# Nanobody recognition of ComGF

The nanobody in this study covered a surface of β-strands and adjoining residues on competence protein ComGF from Bacillus subtilis, where hydrophobic side chains lay among charged ones.

Target sequence: MLISGSLAAIIHLFLSRQQEHDGFTQQEWMISIEQMMNECKESQAVKTAEHGSVLICTNLSGQDIRFDIYHSMIRKRVDGKGHVPILDHITAMKADIENGVVLLKIESEDQKVYQTAFPVYSYLGGG

Starting nanobody: QLQLVESGGGLVQPGGSLRLSCEASGFTVSNYDIAWYRQAPGKQRELVAFISNGGGTNYADSVKGRFTISRDNAKNTVYLQMNSLRPEDTAIYYCAKFVFSDDWSVRTYWGKGTPVTVSS

In silico complex, binder last:
């Protein structure tokens, strides 16, 4: 669908204002969780490290996809290499694994706490 | 105080349908991620369906296309609609709530379970 230039500008300005917070927006949160979930839910294994501040998902190719905090962001690395920003404005991340579900808690720089869970079906497919 | 109560289980023929309900009391269900698990005799409890507090859903491969998890916030209830039931779906079905506690320990809160038997 094509939106006229003036209407598109109004919509863009509104969305830009929603994104000018000190922390991250709800949309950024949801996109970031989708990315993490897509890496992990069909992985062959998942584990935590560093008392839950690191989440590691081993994909079907055998690569370790690592999510940790780096300079106030959650970053992704593959087999210890690379630097892919996932979500900015983070002060803490804690992951745990319970009965085939990853539980994730995130604290933003604006002191808000976000929690989510997503399944890892490789634990459940064989069990 | 805080409770999850499953209902809707029963005896059904292969190919039939059941709708399970998980009614929450003492907390608002939409603030939590909720899952349905099942446990067949002699087997470990397995995740069947999951609904996030944001409304996203996921299913085990064995039930995709047949089961649907949903939430009614006005009734503070999560449902599992089970269609095209098979004998291998026979199990006790449990709903569960997941939280990080104040001390960062993970807690899973389980309902009592509702039995489902699929047989002719």
């Amino acid at each position: 669908m094509l939106i006229s230039g003036s209407l598109a500008a109004i919509i863009h300005l509104f969305l830009s204002r929603q994104q000018e917070h000190d922390g991250f927006t709800q949309q950024e949160w949801m996109i970031s969780i989708e990315q993490m979930m897509n890496e992990c839910k069909e992985s062959q294994a998942v584990k935590t490290a560093e008392h839950g501040s690191v989440l590691i998902c081993t994909n079907l190719s055998g690569q370790d996809i690592r999510f940790d905090i780096y300079h106030s962001m959650i970053r992704k690395r593959v087999d210890g290499k690379g630097h892919v920003p996932i979500l900015d404005h983070i002060t803490a991340m804690k992951a745990d694994i319970e009965n085939g579900v990853v539980l994730l808690k995130i604290e933003s720089e604006d002191q808000k706490v976000y929690q989510t869970a997503f399944p890892v079906y490789s634990y459940l497919g064989g069990g | 105080q805080l409770q999850l109560v499953e209902s809707g289980g029963g005896l059904v023929q292969p190919g039939g349908s059941l709708r399970l309900s998980c009614e929450a009391s003492g907390f608002t269900v939409s603030n939590y991620d909720i899952a349905w698990y099942r446990q067949a005799p002699g087997k470990q409890r397995e995740l069947v369906a999951f609904i996030s507090n944001g409304g996203g859903t996921n299913y085990a491969d064995s039930v995709k296309g047949r089961f649907t998890i949903s939430r009614d916030n006005a009734k503070n209830t999560v449902y599992l609609q089970m269609n095209s039931l098979r004998p291998e779906d026979t199990a006790i079905y449990y709903c569960a709530k997941f939280v990080f506690s104040d001390d960062w320990s993970v807690r899973t809160y389980w309902g009592k379970g509702t039995p489902v038997t699929v047989s002719s």

All structures and outcomes were computational predictions, untested by experiment. Each design modified the best sequence so far, called the parent sequence. Numbering ran sequentially along each chain rather than by antibody convention, and all substitutions were in the binder.

## 1. Position 100

Changing phenylalanine 100 to isoleucine decreased predicted affinity. In CDR3, Phe100 had rested against target Leu103, Leu104 and Lys105. The variant could not be placed reliably, suggesting that a smaller, branched side chain replaced the ring poorly.

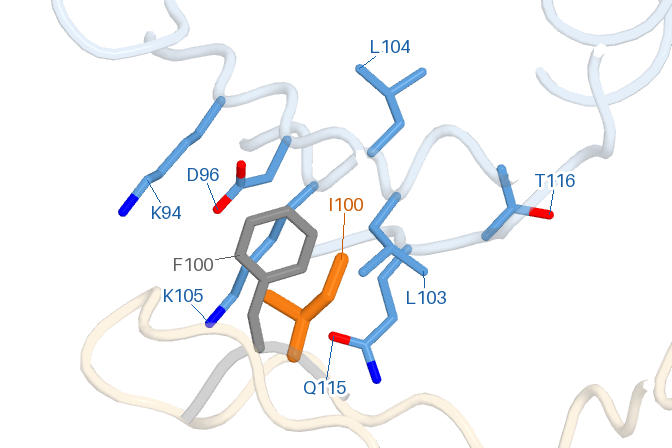
Phenylalanine 100 to isoleucine near target Leu103, Leu104 and Lys105, with the old side chain gray, the new orange and target residues blue. These views use one predicted model apiece and draw its polar contacts as dashes; the text counts only contacts that most of the models share.

## 2. Positions 33, 100 and 104

Aspartate 33 to leucine, phenylalanine 100 to isoleucine and tryptophan 104 to tyrosine were together computed to be unfavorable. Binder Asp33 had hydrogen-bonded to the backbone of target Ala117, and Trp104 had contacted target Lys94 and Lys105. No dependable arrangement emerged.

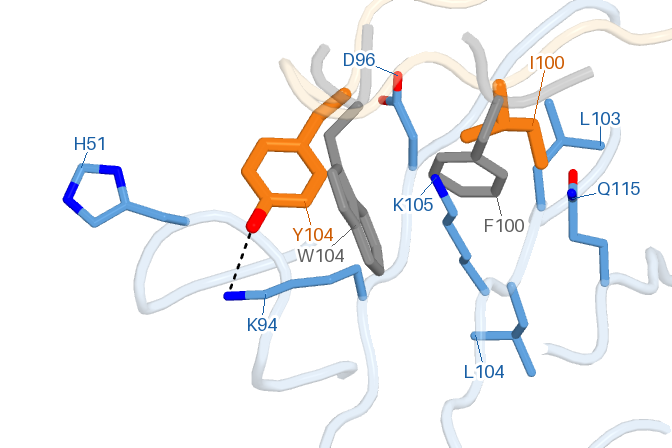
Phenylalanine 100 to isoleucine and tryptophan 104 to tyrosine, near target Lys94, Leu103 and Lys105.

## 3. Positions 104, 106 and 108

With tryptophan 104 to aspartate, valine 106 to serine and threonine 108 to tyrosine, the modelled interface deteriorated. Val106 had touched target Asp96, Glu98 and Leu103. Lost nonpolar packing may have mattered, but the new geometry was uncertain.

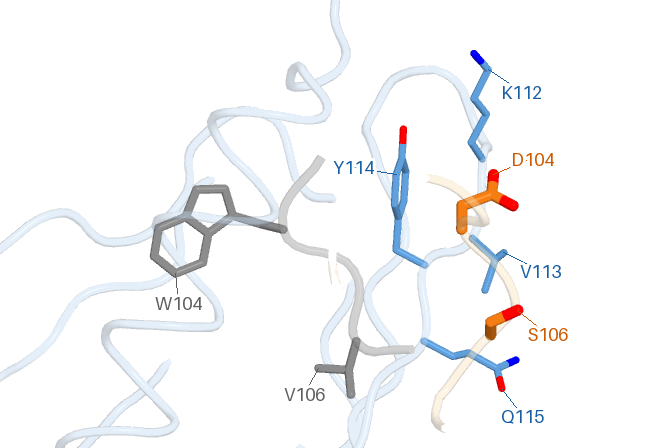
Tryptophan 104 to aspartate and valine 106 to serine near target Val113 and Tyr114, with the old binder overlaid on the new pose.

## 4. Position 108

Substitution of threonine 108 to asparagine lowered predicted affinity. Thr108 had only grazed target Glu98 and Asn99, so its contacts did not explain why the binder's placement became doubtful.

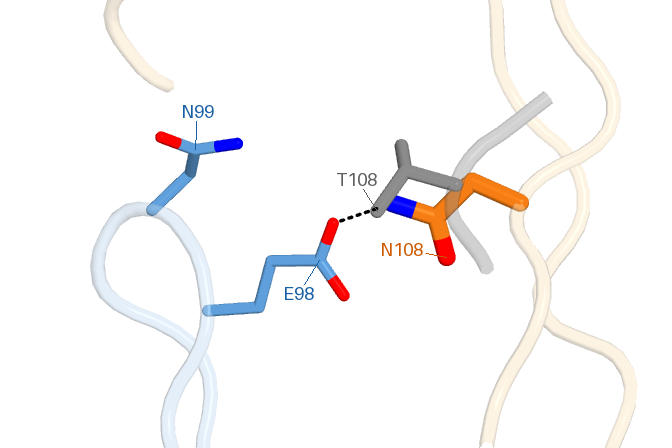
Threonine 108 to asparagine beside target Glu98 and Asn99.

## 5. Positions 104 and 106

Tryptophan 104 to aspartate with valine 106 to proline improved the modelled interface, and both were carried forward. Asp104 traded aromatic packing for a salt bridge to target Lys105. Pro106 retained contact with target Asp96 and Leu103, and the backbone of binder Thr108 gained a hydrogen bond to target Glu98. Proline may have stiffened the loop, although neither substitution was tested alone.

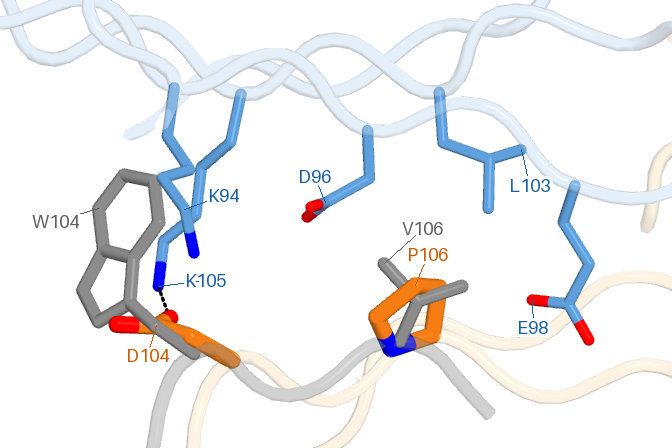
Tryptophan 104 to aspartate and valine 106 to proline, near target Asp96, Leu103 and Lys105.

## 6. Positions 58, 100 and 108

Combining asparagine 58 to tryptophan, phenylalanine 100 to leucine and threonine 108 to arginine sharply decreased predicted affinity. In CDR2, Asn58 had met target Pro119 and Tyr121. Without a trustworthy model, added bulk could not be separated from loss of the binder's Phe100 ring.

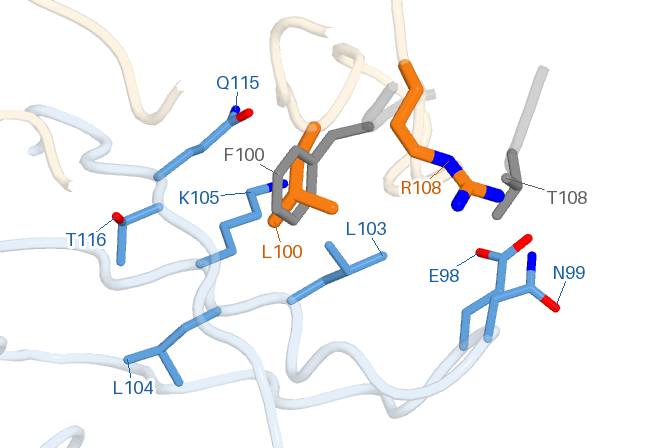
Phenylalanine 100 to leucine and threonine 108 to arginine, near target Glu98 and Leu103.

## 7. Positions 31, 104 and 107

Asparagine 31 to aspartate, aspartate 104 to tryptophan and arginine 107 to lysine left predicted affinity essentially unchanged and were not retained. Trp104 spread across target Ala92, Met93, Lys94, Lys105 and Glu107, perhaps offsetting the lost salt bridge. The other substituted residues made little or no contact.

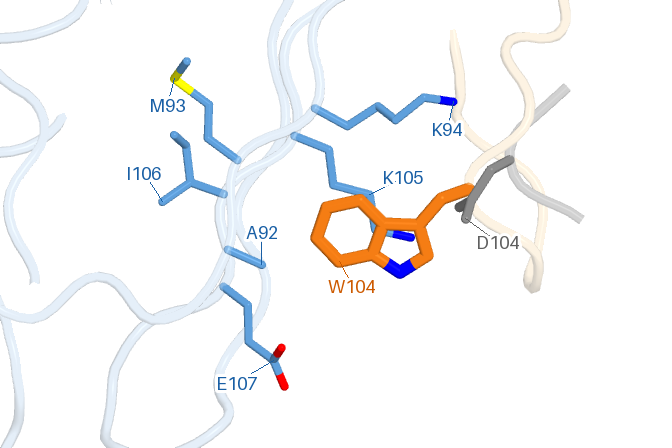
Aspartate 104 to tryptophan near target Ala92, Lys94 and Lys105.

## 8. Positions 58 and 104

The pair asparagine 58 to aspartate and aspartate 104 to tyrosine was computed to be unfavorable. Tyr104 hydrogen-bonded to target Glu107, but the binder shifted, and its residues 47, 58 and 59 lost interactions with target Tyr121. Those losses plausibly outweighed the gain.

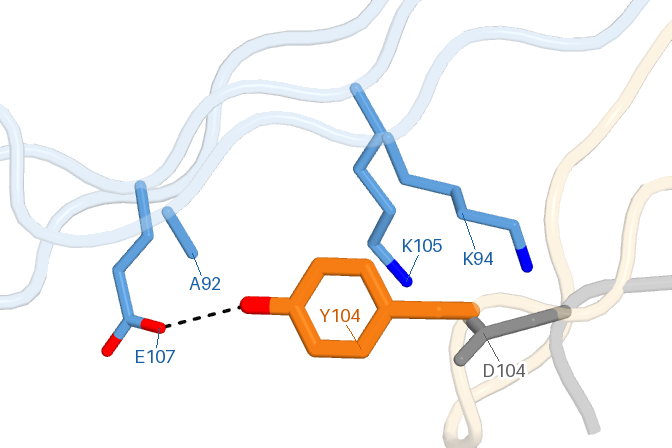
Aspartate 104 to tyrosine near target Lys94, Lys105 and Glu107.

## 9. Positions 31, 58 and 107

After asparagine 31 to aspartate, asparagine 58 to leucine and arginine 107 to threonine, the modelled interface deteriorated greatly. Only Asn58 had made substantial contact, which tentatively implicated that position, but the complex was too uncertain to interpret.

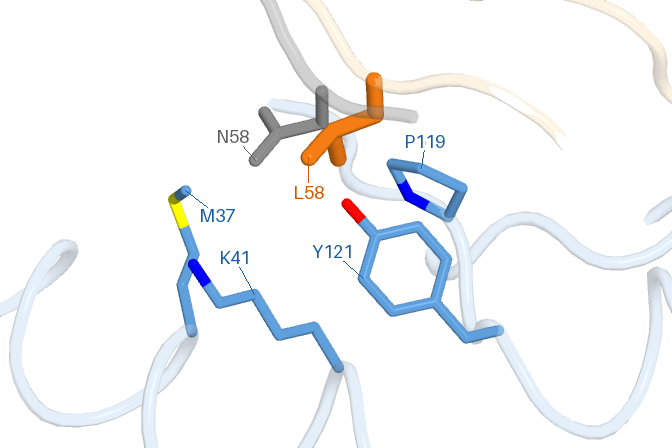
Asparagine 58 to leucine near target Pro119 and Tyr121.

## 10. Positions 59, 106 and 107

Tyrosine 59 to valine, proline 106 to asparagine and arginine 107 to histidine were computed to be about neutral, and the parent sequence stood. Asn106 relinquished target Asp96 and Leu103, while His107 engaged target Glu98 and Leu103, possibly in compensation. Val59 scarcely reached target Tyr121.

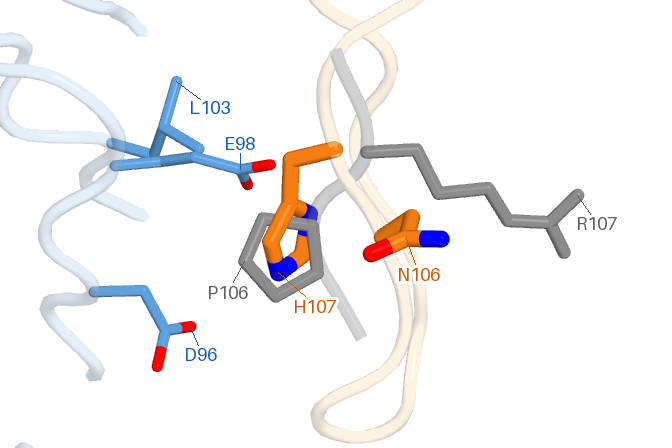
Proline 106 to asparagine and arginine 107 to histidine, near target Asp96, Glu98 and Leu103.

## 11. Positions 32, 58 and 104

With tyrosine 32 to aspartate, asparagine 58 to tyrosine and aspartate 104 to tryptophan, predicted affinity increased, and all three entered the parent sequence. The binder shifted, with Trp104 spanning target Ala92 to Lys94 and Lys105 to Glu107, Tyr58 against target Pro119 and Tyr121, and Asp32 making no lasting contact. Aromatic rings suit proline and the hydrocarbon stems of lysines, although the gain could not be assigned to one substitution.

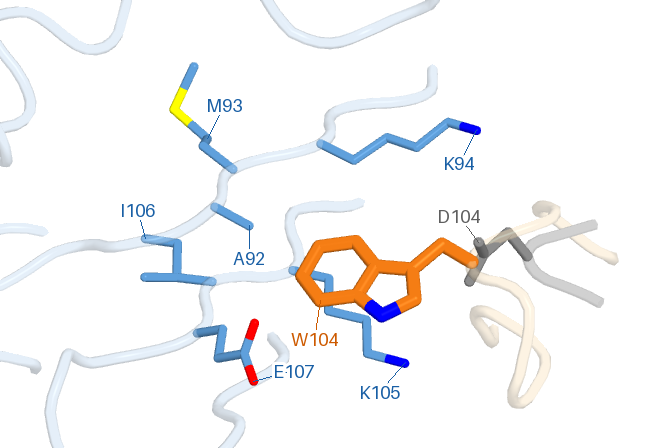
Aspartate 104 to tryptophan beside target Met93, Lys94, Lys105 and Ile106.

## 12. Positions 33 and 50

Aspartate 33 to leucine with phenylalanine 50 to methionine reduced predicted affinity. Leucine's side chain could not hydrogen-bond to the backbone of target Ala117, and Met50 gave up the ring's contacts with target Ala117 and Phe118. Either loss could have contributed.

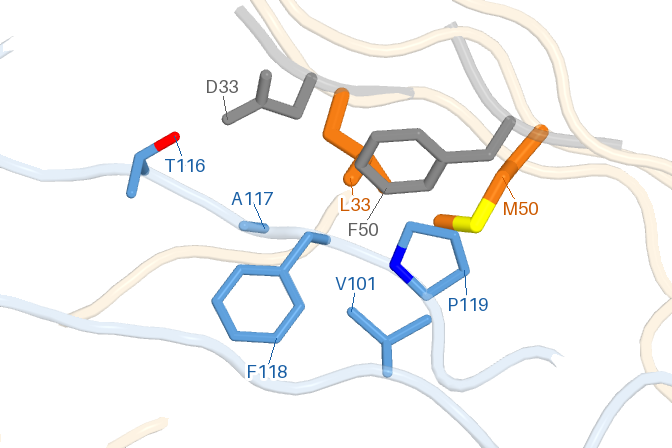
Aspartate 33 to leucine and phenylalanine 50 to methionine, near target Ala117, Phe118 and Pro119.

## 13. Positions 58 and 106

Reverting tyrosine 58 to asparagine and proline 106 to valine was computed to be unfavorable. Both positions kept their packing partners, but binder Phe100 lost target Lys94, Ala95 and Asp96, suggesting an indirect effect on how CDR3 sat.

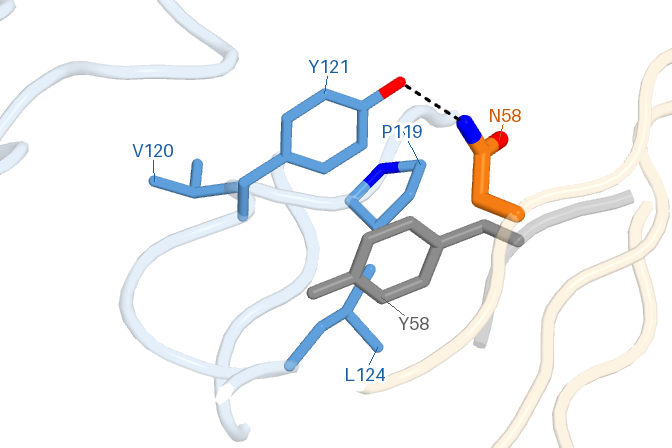
Tyrosine 58 to asparagine near target Pro119 and Tyr121.

## 14. Positions 33, 58 and 104

Aspartate 33 to histidine, tyrosine 58 to glutamate and tryptophan 104 to aspartate probably decreased predicted affinity. In a shifted complex, Glu58 and Asp104 formed salt bridges with target Lys41 and Lys105, respectively. These may not have repaid the loss of tryptophan packing and the hydrogen bond to target Ala117.

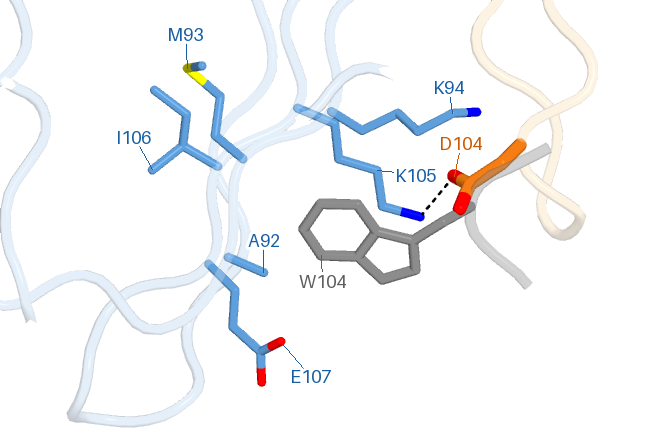
Tryptophan 104 to aspartate near target Lys94 and Lys105.

## 15. Position 98

Changing phenylalanine 98 to isoleucine made no appreciable difference to predicted affinity and was not kept. Both side chains contacted target Glu98, Val101 and Leu103, so hydrophobic bulk apparently sufficed at this CDR3 position.

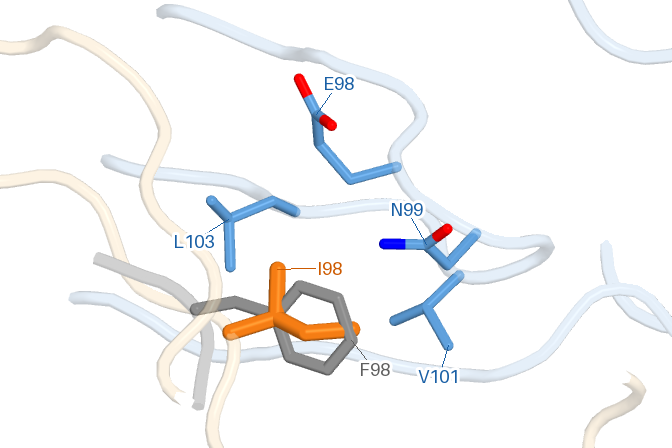
Phenylalanine 98 to isoleucine near target Glu98, Val101 and Leu103.

## 16. Position 50

On substitution of phenylalanine 50 to alanine, the modelled interface deteriorated slightly. Ala50 kept target Pro119 but lost Val101, Ala117 and Phe118. The binder moved and its Ser52 engaged the latter two, perhaps softening the loss.

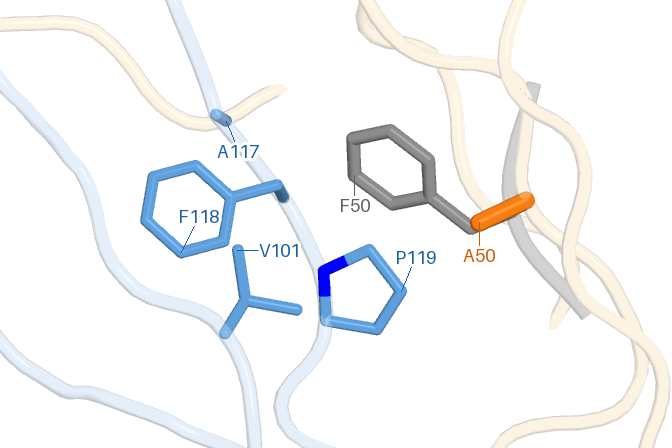
Phenylalanine 50 to alanine near target Val101, Ala117, Phe118 and Pro119.

## 17. Positions 33, 100 and 106

Together, aspartate 33 to tryptophan, phenylalanine 100 to aspartate and proline 106 to histidine lowered predicted affinity. Asp100 made backbone hydrogen bonds but lacked the ring's packing. His106 took over much of that target surface, including Leu103 and Leu104, apparently without compensating fully.

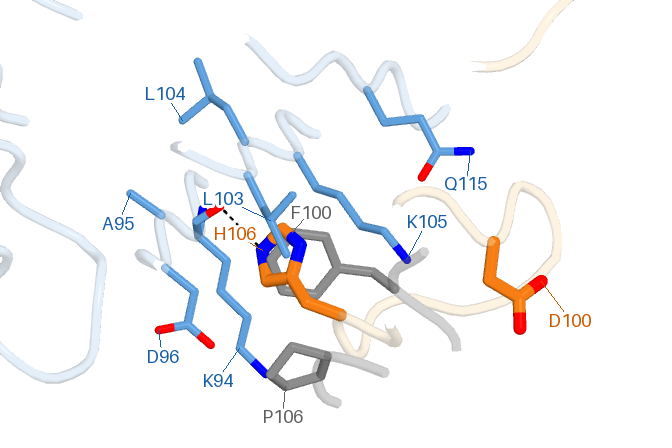
Phenylalanine 100 to aspartate and proline 106 to histidine near target Lys94, Leu103 and Lys105, with the old binder overlaid on the new pose.

## 18. Position 53

Asparagine 53 to glycine was computed to be slightly favorable and was retained. Neither CDR2 residue contacted the target persistently, so direct contacts did not explain the gain. Elsewhere, binder Asp61 acquired a backbone hydrogen bond with target Leu124.

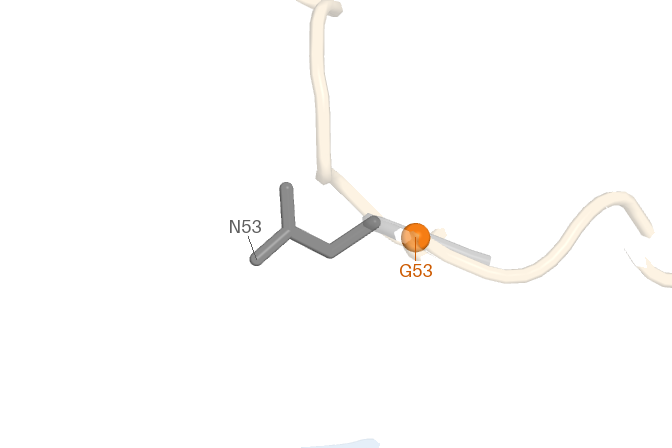
Asparagine 53 to glycine, with no target residue close enough to draw.

## What the predictions favored

Design 18 was the best overall, with predicted affinity far above the start and an interface modelled with moderate confidence. It carried tyrosine 32 to aspartate, asparagine 53 to glycine, asparagine 58 to tyrosine and valine 106 to proline.

Final nanobody: QLQLVESGGGLVQPGGSLRLSCEASGFTVSNDDIAWYRQAPGKQRELVAFISGGGGTYYADSVKGRFTISRDNAKNTVYLQMNSLRPEDTAIYYCAKFVFSDDWSPRTYWGKGTPVTVSS

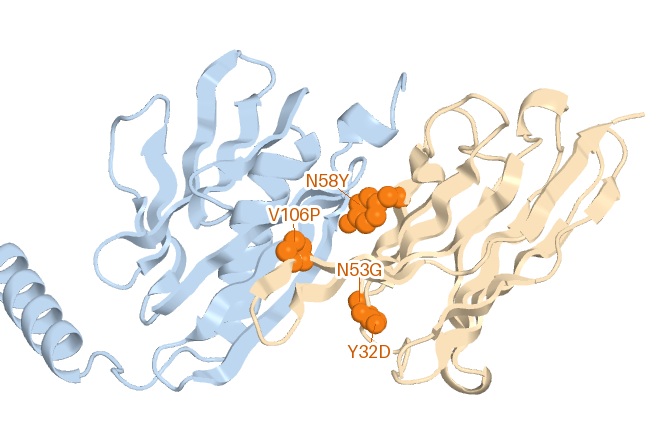
The final complex, with the target pale blue, the binder pale orange and side chains differing from the start as orange spheres.

The predictions favored aromatic side chains laid across the target's strands: binder Phe100 over target Leu103 to Lys105 and, more modestly, Phe50 over target Ala117 to Pro119. Tyr58, Trp104 and Pro106 were supported only in combinations, and aspartate was a workable alternative at 104. Binder position 98 accepted either phenylalanine or isoleucine, while Asp33 supplied a hydrogen bond to the target backbone.

The predictions argued against removing the ring at binder position 100 or replacing Thr108. Designs with tryptophan, leucine or aspartate at 58 also fared worse, though always alongside other substitutions. Broad nonpolar coverage supported by backbone hydrogen bonds appeared to suit this surface, and exchanging it for salt bridges brought no consistent predicted gain.